Interviewer: The target is the DUF7689 domain-containing protein from an Acidobacteriota bacterium, and the binder is a minibinder of 66 residues.
Target sequence: MPNDLRAWFPKLDAQNHRITSDETPRYNCVAWAANDSSRWWDHAPGYYWPDGLPRDESVDAYVGLFRRLGFELCDNPEHEPGFEKIAVYGKAGKFSHVARLLESGNWTSKLGTLEDIEHDDLDSLTEDVDNSYGQPLVFLRRAKAQP
Starting binder sequence: SFREREERRFAGLDLTFLERDRLEVLLWIYAEDARENPDRDPAELRRRFEEAVRELLAQFARDRAQ

Folding the sequences together gives this model.
Amino acid sequence: MPNDLRAWFPKLDAQNHRITSDETPRYNCVAWAANDSSRWWDHAPGYYWPDGLPRDESVDAYVGLFRRLGFELCDNPEHEPGFEKIAVYGKAGKFSHVARLLESGNWTSKLGTLEDIEHDDLDSLTEDVDNSYGQPLVFLRRAKAQP
Amino acid sequence: SFREREERRFAGLDLTFLERDRLEVLLWIYAEDARENPDRDPAELRRRFEEAVRELLAQFARDRAQ
Repeated sequence: MPNDLRAWFPKLDAQNHRITSDETPRYNCVAWAANDSSRWWDHAPGYYWPDGLPRDESVDAYVGLFRRLGFELCDNPEHEPGFEKIAVYGKAGKFSHVARLLESGNWTSKLGTLEDIEHDDLDSLTEDVDNSYGQPLVFLRRAKAQP
Repeated sequence: SFREREERRFAGLDLTFLERDRLEVLLWIYAEDARENPDRDPAELRRRFEEAVRELLAQFARDRAQ
């Protein structure tokens, strides 16, 4: 039986999300957004972090990581043909989570060591129990690879 | 469960959801290292693990101070 995600994210309900992968400590939301399901990415010591990037918890540091991966800032989270997008959550300038936009206009998120989910909007992961995720603050986009 | 043991072991710490995730992953990394390297000295693995936990808790304190 999966962990009760709604115990951590009270805005989730039966209608606005679906579990898309089992819980695992193998990778997190940052790894997921980097297309790496093989390791946890974290500024904290002892985890993977790309060489040459400062190990810092700030939203700006994580935006710098995503820019290294080819993302650029964009104005909105709206689906845009030919582009993949991510939304970066934070609180008081500190990074907390990143969600990936799907072709459907829904979002996919790896919730730390918990499940991957698909969720209808970015608001569904706000106001979590610890108020740890904060709000979606920054959007980035990257051109999709062409055939 | 793994999470229940960690909560009990670190019960005196006021950890956020994100901090609990980091600690759980650290334990998982060390458990996998032990499984993949059965010839390694268990005492050395424990020393490395406990040092990594100290460093992680120090990082949590630094992150909270910013």
How does this starting design sit on the target?

Designer: Mostly through its second helix, with the third helix lending support. On helix 2, the binder's F17 nestles among the target's W8, F9, L114 and Y133. Further along, D21 and E24 hydrogen-bond to the target's T113, R22 forms a salt bridge with D42, and V25 rests against P25, W40 and Y47. On helix 3, L56 meets the target's Y47, Q59 lies by A44 and P45, and D63 sits beside E57 and K94. All of this is computed, not measured: the poses come from a structure prediction model, and the effect of each mutation is inferred from how that model rates the interface.

Interviewer: Take the first candidate, D21F with E24W, both on helix 2. Which describes it better, a stronger predicted binder than the starting design or a weaker one?

Designer: A weaker one, by prediction, so the starting design remains the incumbent. D21 and E24 both hydrogen-bond to the target's T113, and D21 also touches W40 and G112. With two large aromatics in their place, the model settles on no reliable placement for either side chain. The contacts therefore can't say why the candidate falls behind, or which mutation matters more.

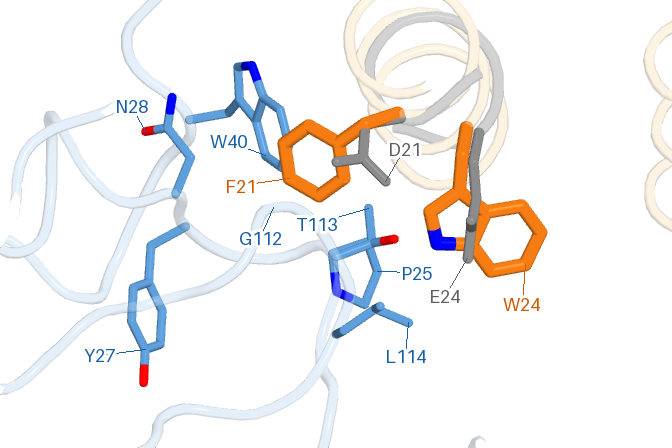
D21F and E24W laid onto the earlier pose near the target's W40, G112 and T113, with old side chains gray, new ones orange and target residues blue. Throughout, dashed lines are the polar contacts of just the one model drawn; the discussion ignores those that don't recur across predictions.

Interviewer: I'm curious about D21Y alone. Does it leave the target bound more firmly than the incumbent does?

Designer: No, just as firmly, as far as the model can tell, and the incumbent stays. D21 has its hydrogen bond to T113 and its contacts with W40 and G112; Y21 keeps only a glancing touch on T113. F17 also loses F9 and Y133, and L18 loses S96. An aromatic ring is tolerated here, then, but the prediction shows no return on the added bulk.

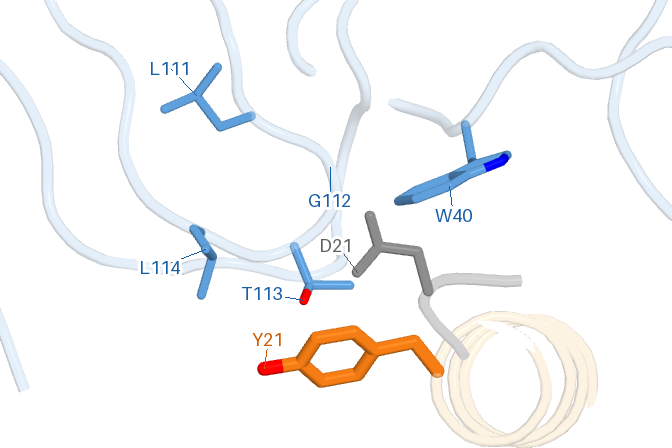
D21Y beside the target's W40, L111, G112, T113 and L114.

Interviewer: L23F is also on helix 2. Does that candidate lose affinity for the target?

Designer: No, predicted affinity is preserved, and the incumbent is unchanged. L23 only grazes the target's Y47, and F23 does the same. Some contacts shift elsewhere: F17 gains L111, while E24 loses its hydrogen bond to T113 and L56 loses Y47. The likely reason for the flat result is that this side chain has little to do with the target at either size.

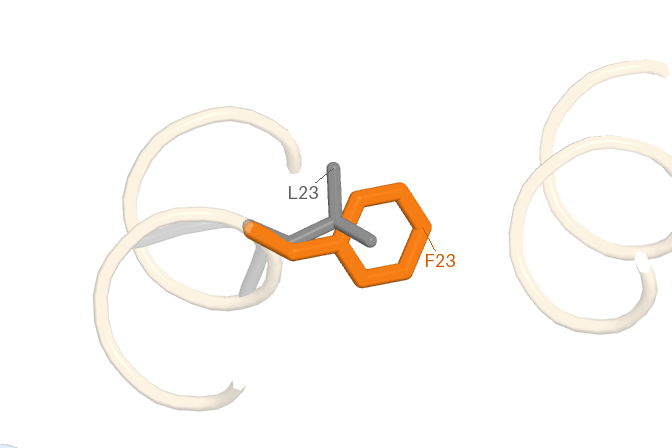
L23F, with no target residue close enough to be drawn.

Interviewer: D63S, near the end of helix 3: good idea or bad idea for binding?

Designer: Good idea; predicted affinity rises by a large margin, and D63S becomes the incumbent. D63 sits against the target's E57, and both carry negative charge. S63 is neutral and hydrogen-bonds to E57 instead, while the backbone hydrogen bond from position 63 to K94 survives. Relief from the repulsion between like charges is the probable reason.

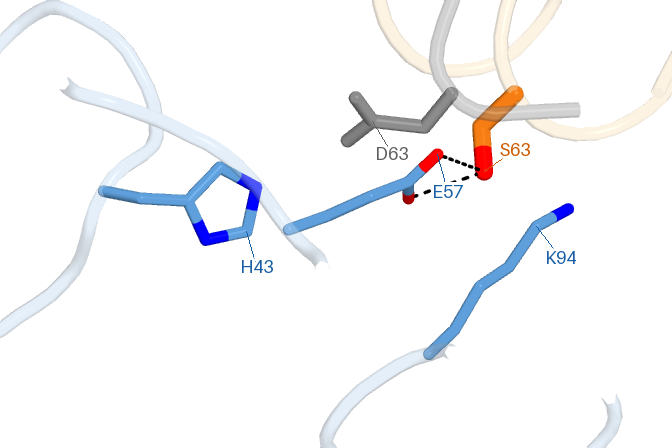
D63S beside the target's H43, E57 and K94.

Interviewer: With S63 in place, consider R20K on helix 2. Is its effect on affinity positive, negative or null?

Designer: Null, in the prediction, so the incumbent holds. R20 lies against the target's W8, whereas K20 makes no steady contact. The positive charge is the same either way, and the contact with W8 seems to add little by itself.

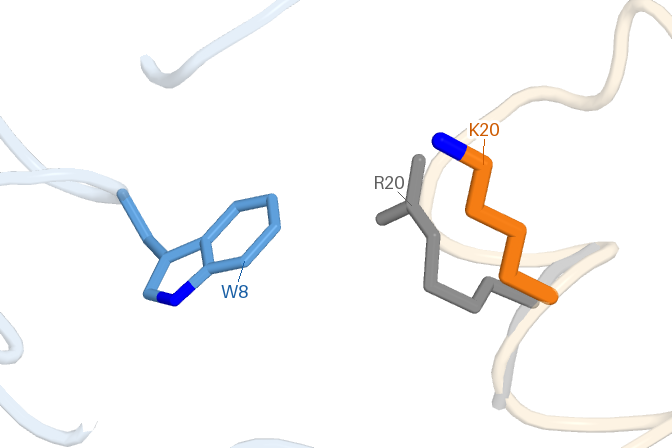
R20K beside the target's W8.

Interviewer: Then E24L, one turn further along the same helix. Stronger predicted binder than the incumbent, or weaker?

Designer: Neither; the two are predicted to bind equivalently, and the incumbent stays. E24 hydrogen-bonds to the target's T113, and L24 cannot do so through its greasy side chain; it finds no steady contact at all. Since nothing measurable in the prediction is lost with it, that hydrogen bond looks dispensable.

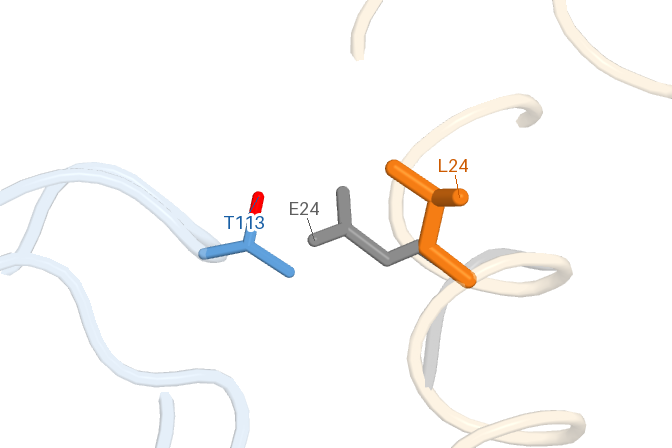
E24L beside the target's T113.

Interviewer: Now a pair on helix 3, E55F with L56F. Would the target be held more firmly than by the incumbent?

Designer: No, far less firmly, according to the model, and the incumbent is kept. Yet the local contacts look intact: position 55 touches the target's P45 before and after, and F56 keeps L56's contact with Y47 and adds A44. E24's hydrogen bond to T113 disappears, but E24L shows that this alone costs little. The contacts don't explain the drop, and the two mutations can't be separated.

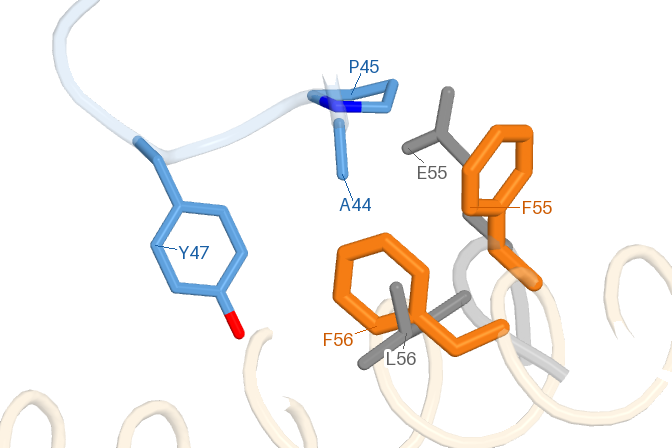
E55F and L56F beside the target's A44, P45 and Y47.

Interviewer: R22H, back on helix 2. Does it lose affinity?

Designer: No, affinity is predicted to hold, and the incumbent remains. R22 makes a salt bridge with the target's D42 and a backbone hydrogen bond to Y47. H22 trades these for a hydrogen bond to D42 and contact with Y47, while D21 and E24 both lose their hydrogen bonds to T113. A polar partner for D42 seems to be enough here.

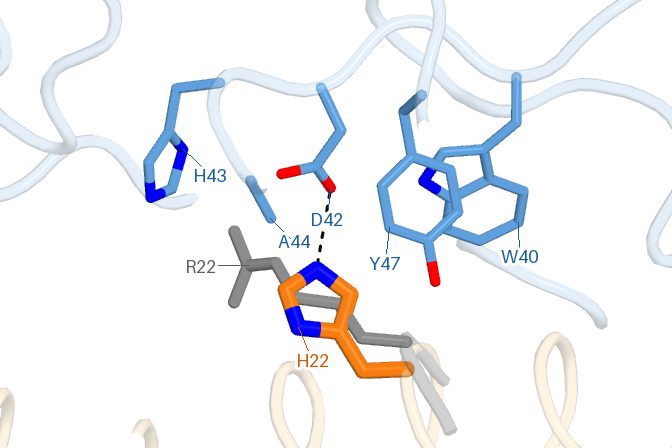
R22H beside the target's W40, D42, H43, A44 and Y47.

Interviewer: What about R20K again, this time with I29M, also on helix 2: good idea or bad idea?

Designer: Neither, really; predicted binding holds steady, and so does the incumbent. K20 now keeps the contact with the target's W8 that R20 has, and M29 stays on Y47 just as I29 does. Both swaps preserve the character of the side chain, charged for charged and greasy for greasy, which fits the flat result.

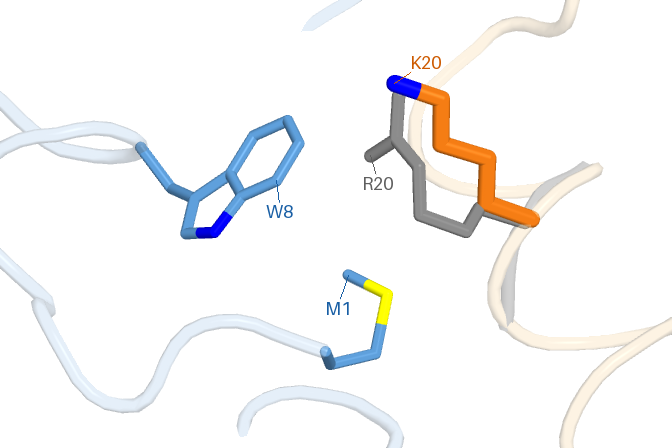
The R20K position of the R20K, I29M candidate, beside the target's M1 and W8.

Interviewer: L56D, on helix 3. Positive, negative or null?

Designer: Strongly negative, in the prediction, and the incumbent stays. L56 sits on the target's Y47; D56 has no steady contact. R22 also loses its backbone hydrogen bond to Y47 and its packing on D42, and E24 loses T113. A charged side chain is a poor replacement for a greasy one against an aromatic ring, which is the likeliest reason.

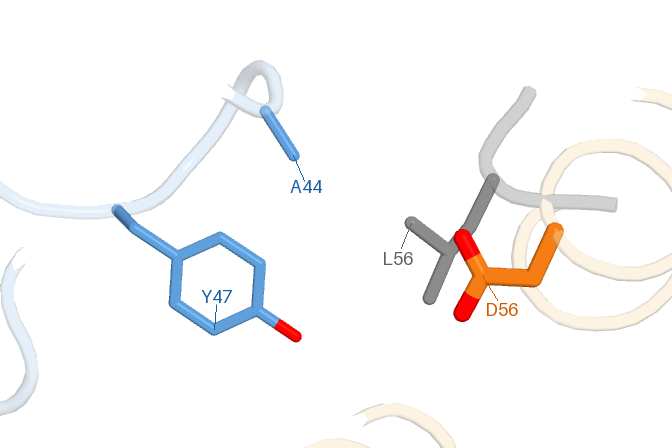
L56D beside the target's A44 and Y47.

Interviewer: And L56P at the same place: a stronger predicted binder than the incumbent, or a weaker one?

Designer: A much weaker one, by prediction, so it isn't adopted. P56 also loses the target's Y47, and V25 loses P25 on the neighboring helix. Proline is greasy, so polarity isn't the issue this time; it fits badly within a helix, and that probably disturbs how helix 3 is presented.

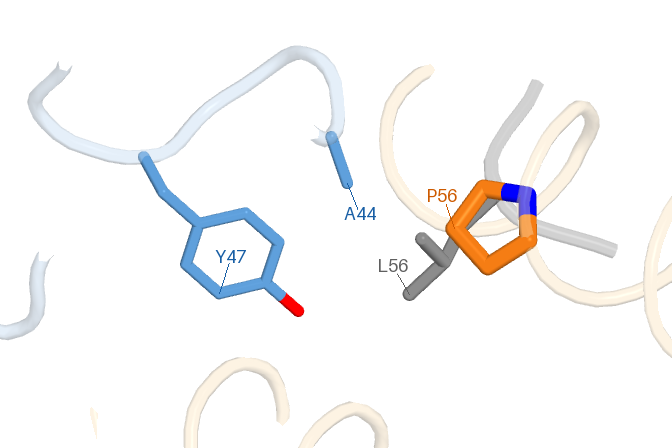
L56P beside the target's A44 and Y47.

Interviewer: Consider R20W with E24F, both on helix 2. Is the target bound more firmly than by the incumbent?

Designer: No, less firmly, the model suggests, and the incumbent is retained. W20 leaves the target's W8 for M1. F24 gives up the hydrogen bond to T113 but still touches T113 and adds P25. Losing that hydrogen bond is harmless in E24L, so the added aromatic bulk is a more plausible culprit, though the pair doesn't show which residue is responsible.

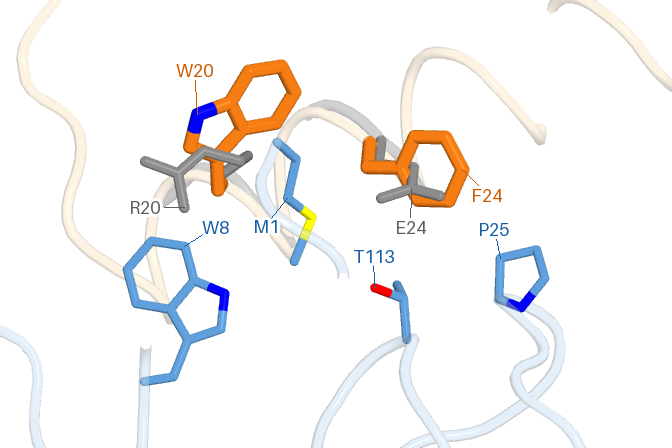
R20W and E24F beside the target's M1, W8, P25 and T113.

Interviewer: Does R22N lose affinity?

Designer: No, affinity is predicted to be preserved, and the incumbent stands. N22 is uncharged, so the salt bridge with the target's D42 goes, but a hydrogen bond to D42 takes its place. The backbone hydrogen bond to Y47 remains. As with R22H, polarity appears to suffice where R22 offers a full charge.

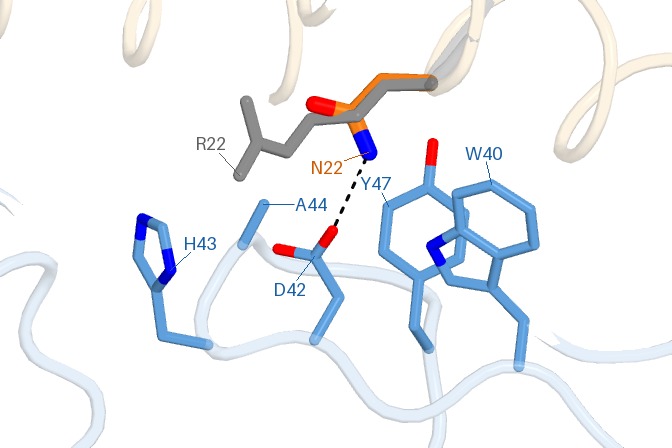
R22N beside the target's W40, D42, H43, A44 and Y47.

Interviewer: F17L with L18K, at the start of helix 2: good idea or bad idea?

Designer: Bad idea; predicted binding drops, and the incumbent stays. L17 keeps the target's W8, F9 and L114 and the backbone hydrogen bond to D130, but loses Y133. K18 loses S132, though it gains a hydrogen bond to the backbone of S96. Leucine is smaller than phenylalanine and has no ring to offer this aromatic pocket, which may be the cost, but L18K could equally be to blame.

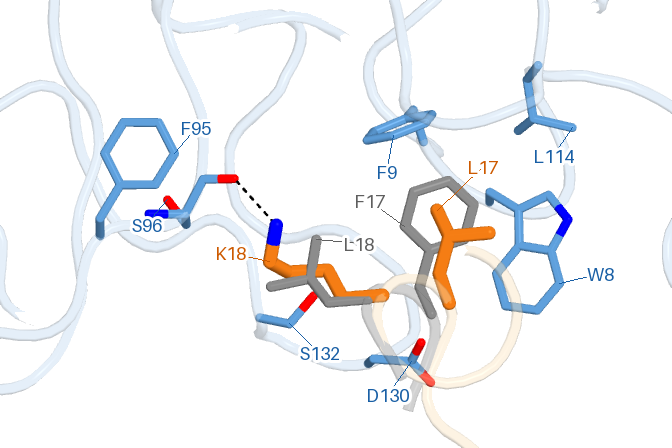
F17L and L18K beside the target's W8, F9, S96, L114, D130 and S132.

Interviewer: D21S with V25A, on helix 2. Is the effect positive, negative or null?

Designer: Positive, a plain predicted gain, and this candidate becomes the incumbent. S21 gives up D21's hydrogen bonds to the target's T113 but stays on W40 and G112. A25 keeps W40 and lets go of P25 and Y47. Elsewhere, F17 gains G112 and Q59 gains a hydrogen bond to H43. Smaller side chains may allow a better fit around W40, but the two mutations arrive together, so neither can take the credit.

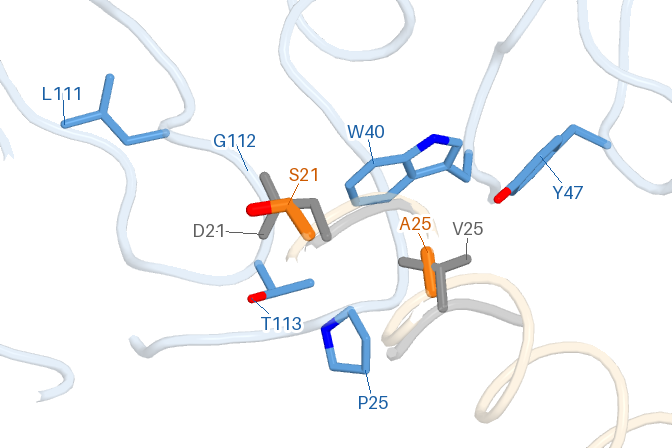
D21S and V25A beside the target's P25, W40, Y47, G112 and T113.

Interviewer: Against that new incumbent, N37H, in the loop between helices 2 and 3. Stronger or weaker?

Designer: Neither; it is predicted to bind equivalently, and the incumbent stays. Neither N37 nor H37 makes steady contact with the target, so a flat result is unsurprising. F17 does lose Y133, with no visible penalty.

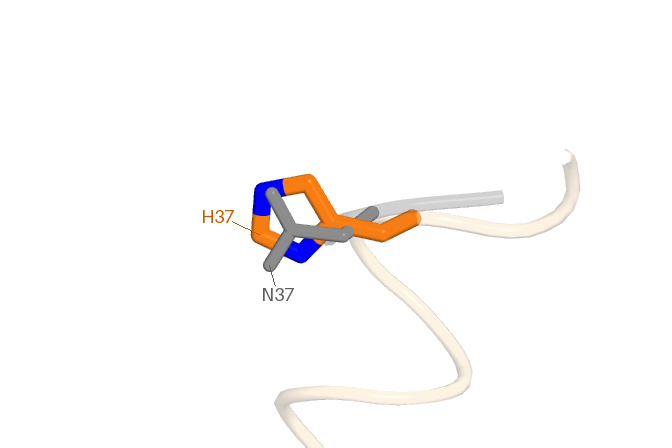
N37H, with no target residue close enough to be drawn.

Interviewer: And T16N, in the loop just before helix 2: does it hold the target more firmly?

Designer: No, just as firmly, by prediction, and the incumbent is kept. T16 touches the target's D130; N16 touches D130 and S132. R20 regains W8, while S63 loses its backbone hydrogen bond to K94. One small polar residue replaces another, and the model sees no net benefit.

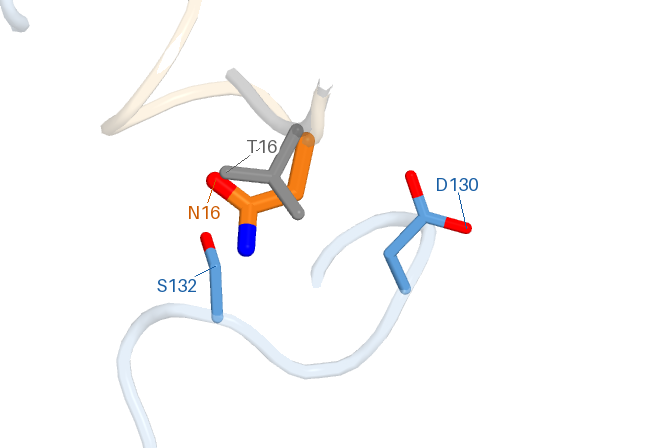
T16N beside the target's D130 and S132.

Interviewer: Where does that leave the design?

Designer: The best candidate overall carries D21S, V25A and D63S, and it is predicted to bind far better than the starting design, with a confidently modelled interface. Whether it binds in reality is unknown.
Final binder sequence: SFREREERRFAGLDLTFLERSRLEALLWIYAEDARENPDRDPAELRRRFEEAVRELLAQFARSRAQ

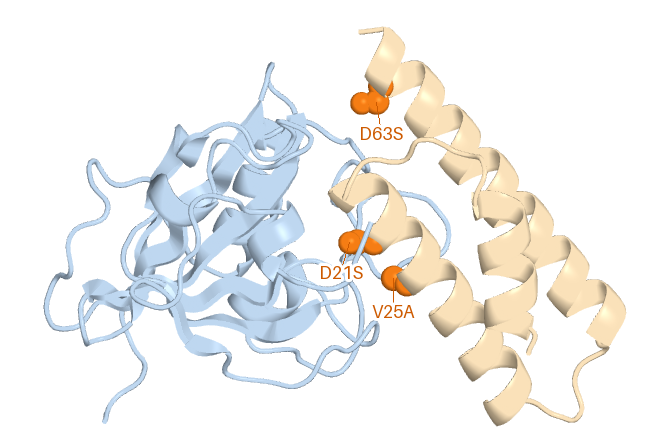
The whole final complex, target pale blue and binder pale orange, with the side chains that differ from the start shown as orange spheres.

Interviewer: So what does this target want from a binder?

Designer: The predictions favor a greasy helix 2 anchored by F17 among the target's W8, F9, L114 and Y133, with L18 beside it; changing both together is predicted to hurt. On helix 3 they favor leucine at position 56, against Y47. Aspartate and proline there are each predicted to be very costly, and phenylalanine fares no better, though it is tried only alongside E55F.

Near the target's E57, position 63 should avoid negative charge; a small, neutral, polar serine has the clearest support of any mutation, since it is tested alone. Around W40, small residues at 21 and 25 look favorable as a pair. Facing D42, position 22 needs something polar that can hydrogen-bond, and arginine, histidine and asparagine all serve.

Positions 20 and 24 are forgiving of modest swaps, but both pairs that put large aromatics at 24, with another at 20 or 21, are predicted to weaken binding. The hydrogen bonds to T113 seem expendable. The broader lesson is that counting contacts can mislead: removing a repulsive charge or trimming a side chain can be predicted to help more than adding bulk.